# Minibinder design review: ADP-ribosyl cyclase/cyclic ADP-ribose hydrolase

The target was ADP-ribosyl cyclase/cyclic ADP-ribose hydrolase from Rosaceae, possibly a single domain of it.

Target sequence: MAVAASSSSGHYYDVFINFRGEDTRKIFVGHLYRALEQKAIHTFIDSEELRKGNDLSKLLKAIDDSRLLIVVFSENYASSTWCLKEIVKILECMDAQNQIVVPVFYQVDPSGIRKLKGSYAEAFAKHEDDSNANKEEVHGWKTTLTRATNLSGWDSRDYN

Starting binder: MNKKIIQILFILLIVFAMQMEEEEEKIIKAKKSKDDDDDKEEIKKYKKRLKFYAKTLKNLLKIMIKMIKQ

All complexes here were modeled, so every binding outcome is a prediction rather than a measurement.

## Contacts along both binder helices

The first step made L9F+L12I+F16I in the binder's first helix. L9 had grazed target L68 and V102, L12 had touched L32 and V104, and F16 had met F28 and V104. The set was predicted to be harmless but no help, and was dropped. F9 added target I100, I12 shifted to I70 and I16 kept F28, suggesting that this nonpolar surface accepted several hydrophobic shapes.

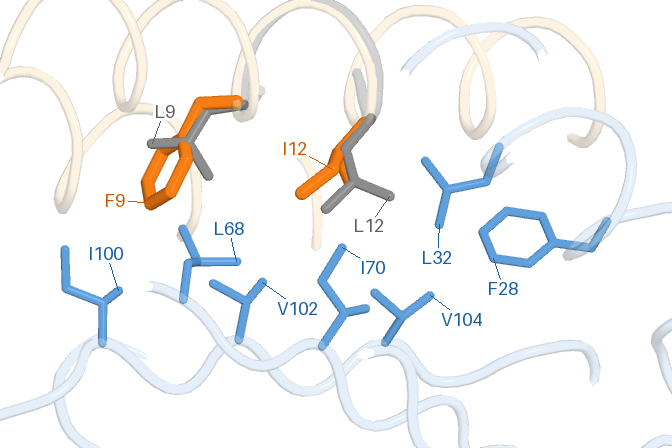
L12I and L9F near target L32, L68, I70 and V102, with old side chains gray, new ones orange and target residues blue. Throughout, dashed lines are the polar contacts of just the one model drawn; some don't hold up in repeat predictions, and the text doesn't count them.

R49Y+K58R changed the second helix, where R49 lay against target Q107 and K58 had no lasting contact. The calculation favored the pair, which became the current lead. Y49 still met Q107 and R58 found no steady partner, so the contacts left the gain unexplained.

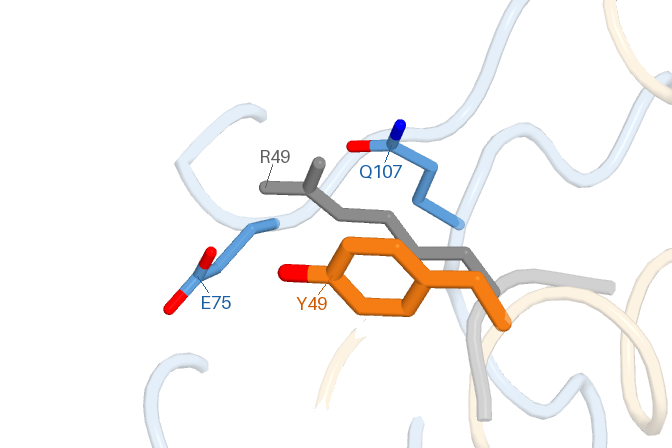
R49Y beside target Q107 and E75, with the old binder superposed on the new pose.

Next came I11K+L12I+V15A+Y53R. Binder I11 had touched target A35, L36 and K39; L12 had met L32, I70 and V104; V15 had covered F28, H31 and L32; and Y53 had contacted Y106 and hydrogen-bonded to Q107. By the model, this variant was less likely to bind. The pose shifted: K11 bonded to target K39's backbone and I12 moved to L36 and L68, but A15 made only glancing contact and R53 none that lasted. Lost packing probably outweighed the new bond.

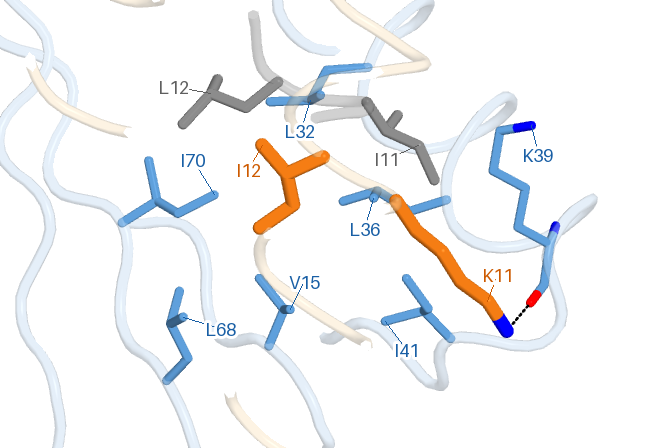
L12I and I11K among target L36, K39, I41 and L68.

In L9N+I11A+F52Y+K62A, the outgoing L9 had rested on target L68 and V102, I11 on A35, L36 and K39, and F52 on V108 and D109, while K62 had brushed G153 and W154. The calculation strongly disfavored the result. Y52 hydrogen-bonded to target D109, but A11 lost K39, and N9 and A62 had no stable partners. Polar asparagine was plausibly a poor match for the hydrophobic strands.

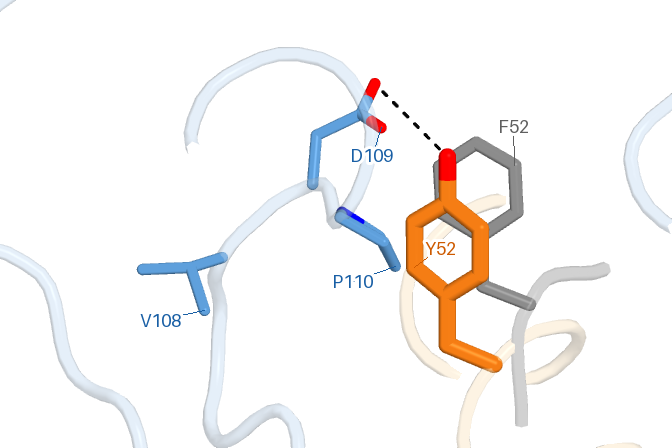
F52Y by target V108, D109 and P110, with the old binder superposed on the new pose.

K4L+Y49E+T56I replaced K4, salt-bridged to target D14; Y49, which lay on Q107; and T56, which touched V104 and hydrogen-bonded to the F105 backbone. It was predicted to be harmful. In a shifted pose, E49 bonded to target Q107, L4 met R67 and I56 only skimmed V104 and F105. Neither hydrophobic replacement could make its predecessor's polar interaction, a likely cost.

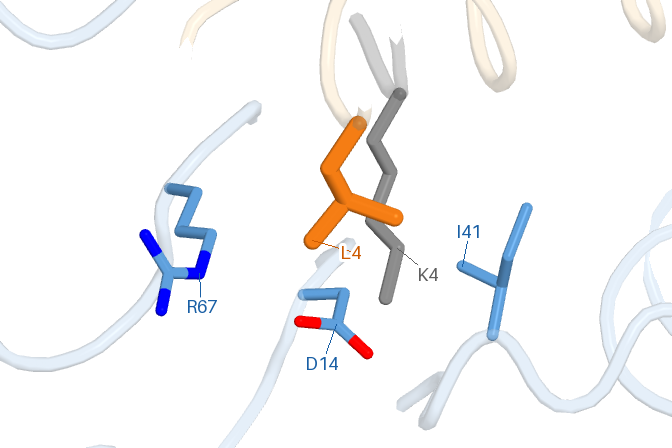
K4L near target D14, I41 and R67.

I5E+I8L altered two isoleucines: I5 had sat on target L68 and I100, and I8 among V15, L36, I41 and L68. Binding became far less likely by the model, which could not place the binder reliably. A charge against nonpolar residues may have been responsible, or leucine's different branching in a snug site.

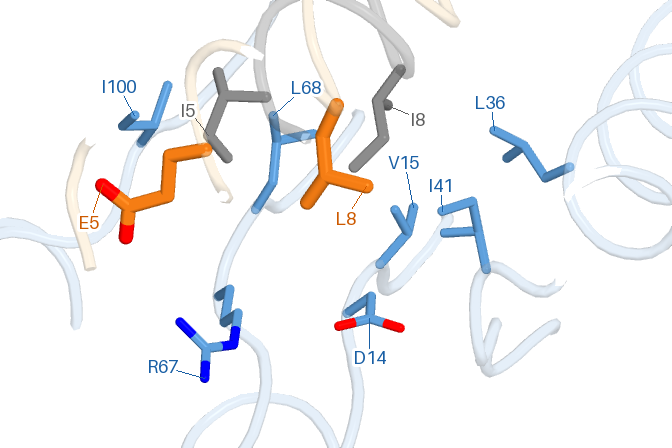
I8L and I5E with target V15, L36, I41, L68 and I100.

## The strand edge and the hydrophobic face

K55H+T56D exchanged K55, salt-bridged to target D109, and T56, bonded to the F105 backbone. This was predicted to be helpful and became the current lead. H55 settled against target F105, P110 and W154, while D56 kept the backbone bond and touched V104 and F105. Ring packing may have repaid the lost salt bridge, and aspartate was well suited to accepting a backbone hydrogen bond.

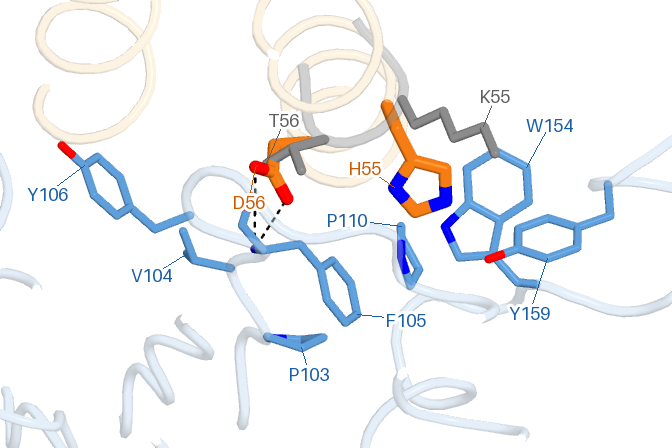
T56D and K55H near target V104, F105, P110 and W154.

Q19A+D56E removed Q19's side-chain amide from target F28 and lengthened D56, the partner of V104 and F105. The calculation was indifferent, so the lead stayed. A19 lost contact, but E56 preserved the backbone bond, suggesting that a hydrogen-bond acceptor mattered more there than exact length.

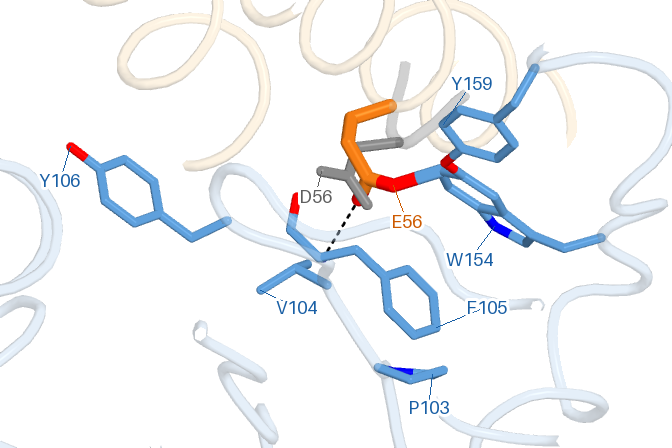
D56E beside target V104, F105 and Y106.

The step I8R+F16W+Y49F+F52W involved I8, then against target D14, V15, I41 and L68; F16, on F28 and V104; Y49, on Q107; and F52, along Q107 to D109. It was predicted to be very harmful, and no dependable pose emerged. Arginine in a largely hydrophobic site was a likely cause, though the bulky tryptophans could have contributed.

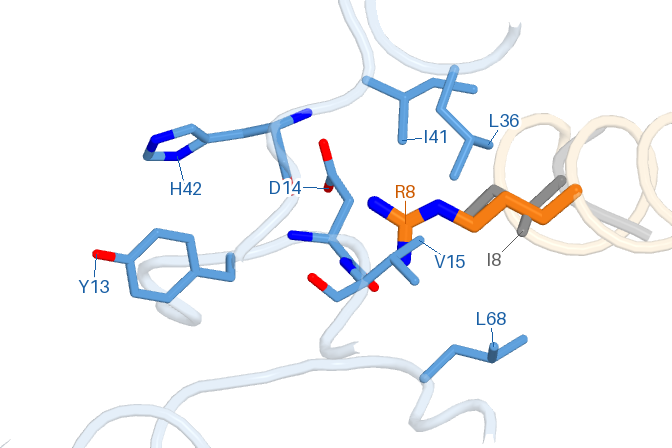
I8R near target V15, L36, I41 and L68, with the variant superposed on the earlier pose.

L12F+M67L changed the binder residues touching target L32 and I100, respectively. The model found binding about as likely as before, and neither was kept. F12 reached target I17, L32 and I70, and L67 stayed on I100. There was apparently room for a ring, but no reward.

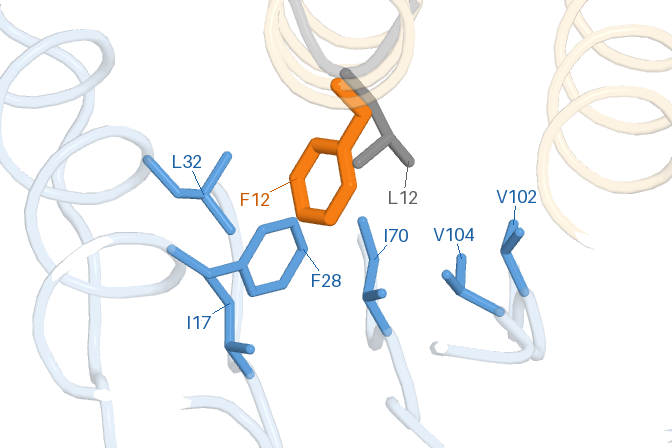
L12F among target I17, L32 and I70.

L12D+M67V revisited the same partners of target L32 and I100. The calculation disfavored it heavily and produced no trustworthy placement. Since isoleucine and phenylalanine had been tolerated at binder position 12, burying a carboxylate seemed the likeliest problem, although valine was not tested alone.

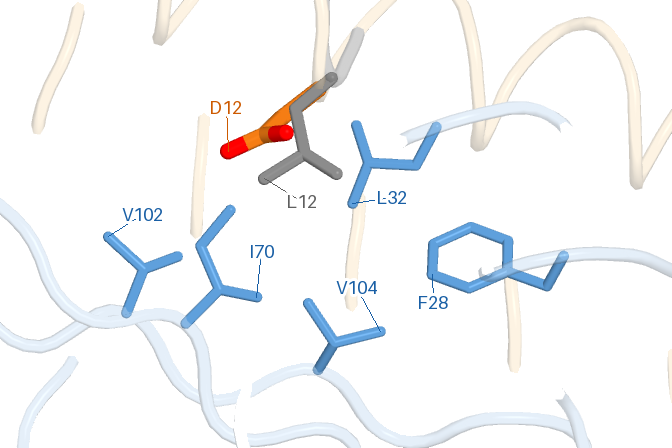
L12D near target F28, L32 and I70, with the variant superposed on the earlier pose.

## The flanking helix and loops

In I11T+F52Y+L60I, I11 had touched target A35, L36 and K39, F52 had lined Q107 to D109, and L60 had no regular partner. The variant was more likely to bind, by the model, and took over as the current lead. T11 and Y52 retained those contacts, I60 made none, and binder Y53 regained target Q107. Small polar additions may have suited these partly polar sites, but none could be credited individually.

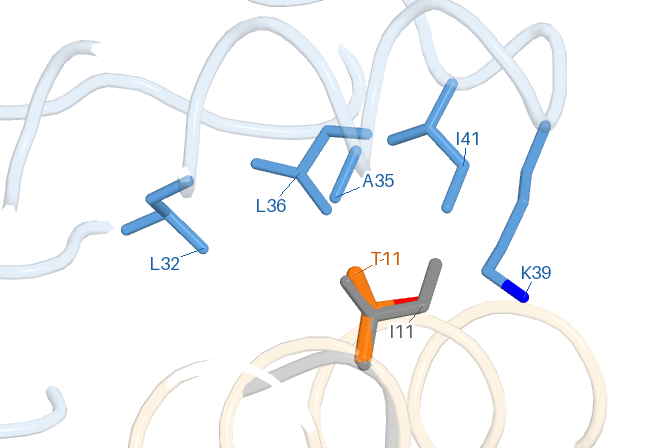
I11T against target A35, L36 and K39.

L9A+Y49W+R58S followed. L9 had lightly touched target L68 and V102, Y49 had met Q107, and R58 had by then come to rest on W154. The substitutions were predicted to be severely harmful. W49 kept Q107, whereas A9 and S58 lost their partners. As with L9N, this hinted that binder position 9 needed hydrophobic bulk despite its light contact.

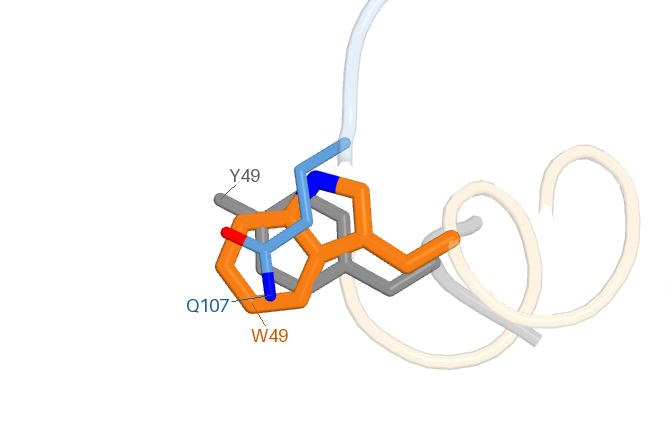
Y49W beside target Q107.

K4M+Q19R+E23R+I63L replaced K4, which paired with target D14 and touched R67; Q19, on F28; E23, barely reaching Q107; and I63, on V102. The model made binding much less likely and left the pose uncertain. Losing the D14 salt bridge fitted the earlier K4L result, but the other substitutions could have shared the blame.

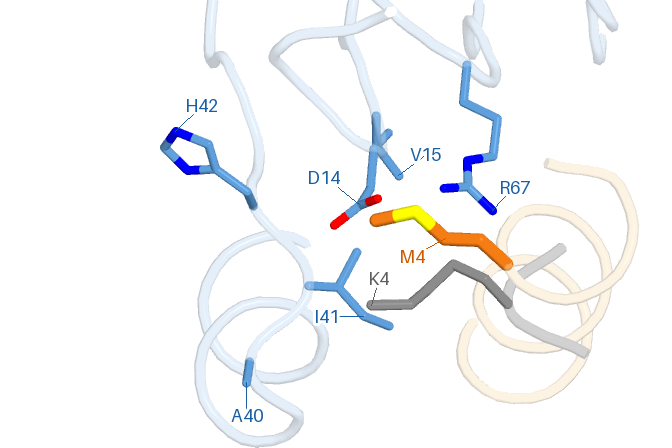
K4M near target D14 and R67, with the variant superposed on the earlier pose.

K4P+D56K+I63V again involved the partners of target D14 and V102, along with D56 at the F105 backbone. The calculation sharply disfavored it, with no convincing pose. Proline could not form the salt bridge, and lysine could not accept a hydrogen bond as aspartate had, so both polar anchors were probably lost.

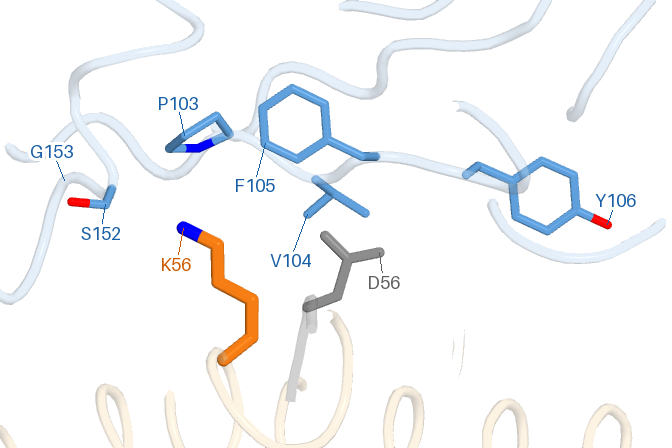
D56K near target V104, F105 and Y106.

## Around the binder's termini

Before I5P+F16T+K51I+M67L, I5 had lain on target R67, L68 and I100, F16 on F28 and V104, and M67 on I100; K51 had no persistent contact. The combination was predicted to be helpful and was adopted as the current lead. P5 and T16 made only faint contacts, L67 kept I100, and I51 reached W154. Binder I8, L9 and L12 gained target L36, V102 and F28, respectively, so the smaller residues may have let the helix seat better. Proline is also usually tolerated in a helix's first turn.

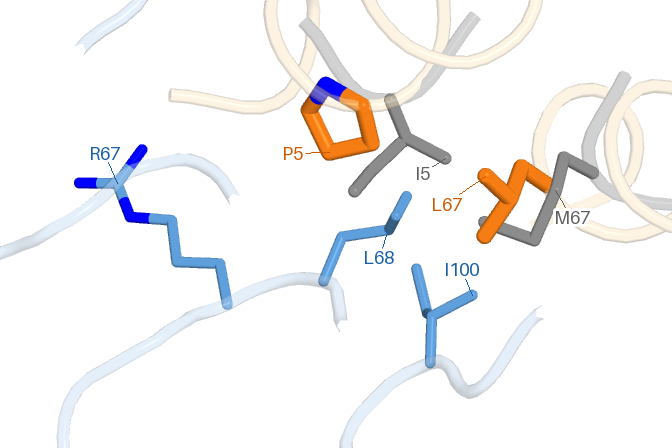
I5P and M67L near target R67, L68 and I100.

M1S+K4R+I28A changed K4, still salt-bridged to target D14, and two residues without steady target contacts. The calculation favored it, and it became the current lead. R4 kept the salt bridge, touched target I41 and hydrogen-bonded to the A40 backbone. The backbone of S1 bonded to R67, while A28 made no lasting contact. Arginine's broad guanidinium group plausibly helped by serving several partners at once.

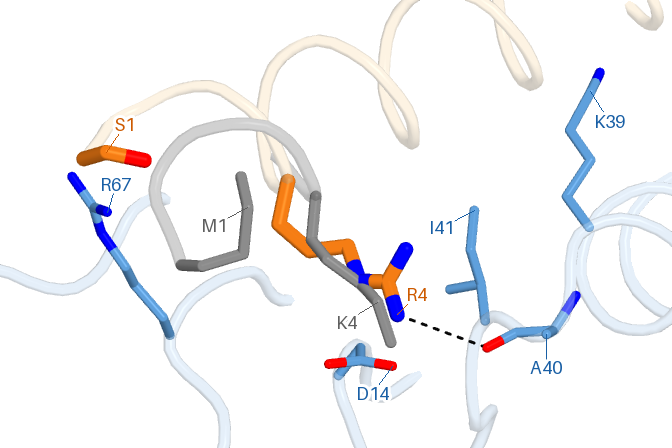
K4R and M1S with target D14, A40, I41 and R67.

## What the target wanted

That last lead was the best overall, with a confidently modeled interface and far better predicted binding than the start. It carried M1S+K4R+I5P+I11T+F16T+I28A+R49Y+K51I+F52Y+K55H+T56D+K58R+L60I+M67L.

Final binder: SNKRPIQILFTLLIVTAMQMEEEEEKIAKAKKSKDDDDDKEEIKKYKKYLIYYAHDLRNILKIMIKLIKQ

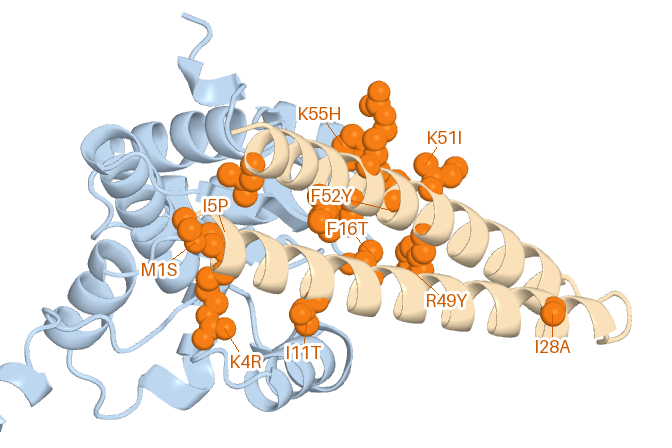
The final complex, with the target pale blue, the binder pale orange and side chains differing from the start as orange spheres.

The predictions favored a hydrophobic stripe on the binder's first helix: isoleucine at 8 against target V15, L36, I41 and L68; sizable nonpolar residues at 9 and 12 over L68, V102, I70 and L32; and valine at 15 against F28, H31 and L32. Binder positions 5, 11 and 16 tolerated smaller residues.

They also favored two polar anchors: a positive residue at binder position 4 for target D14, and an acceptor such as aspartate or glutamate at 56 for the F105 backbone. Binder tyrosines 49, 52 and 53 covered target Y106 to P110, H55 met F105, and I63 and L67 covered V102 and I100.

The calculation disfavored variants with charges at binder positions 5, 8 or 12, small or polar residues at 9, or either anchor removed. Because every step combined substitutions, these single-position preferences remained inferences.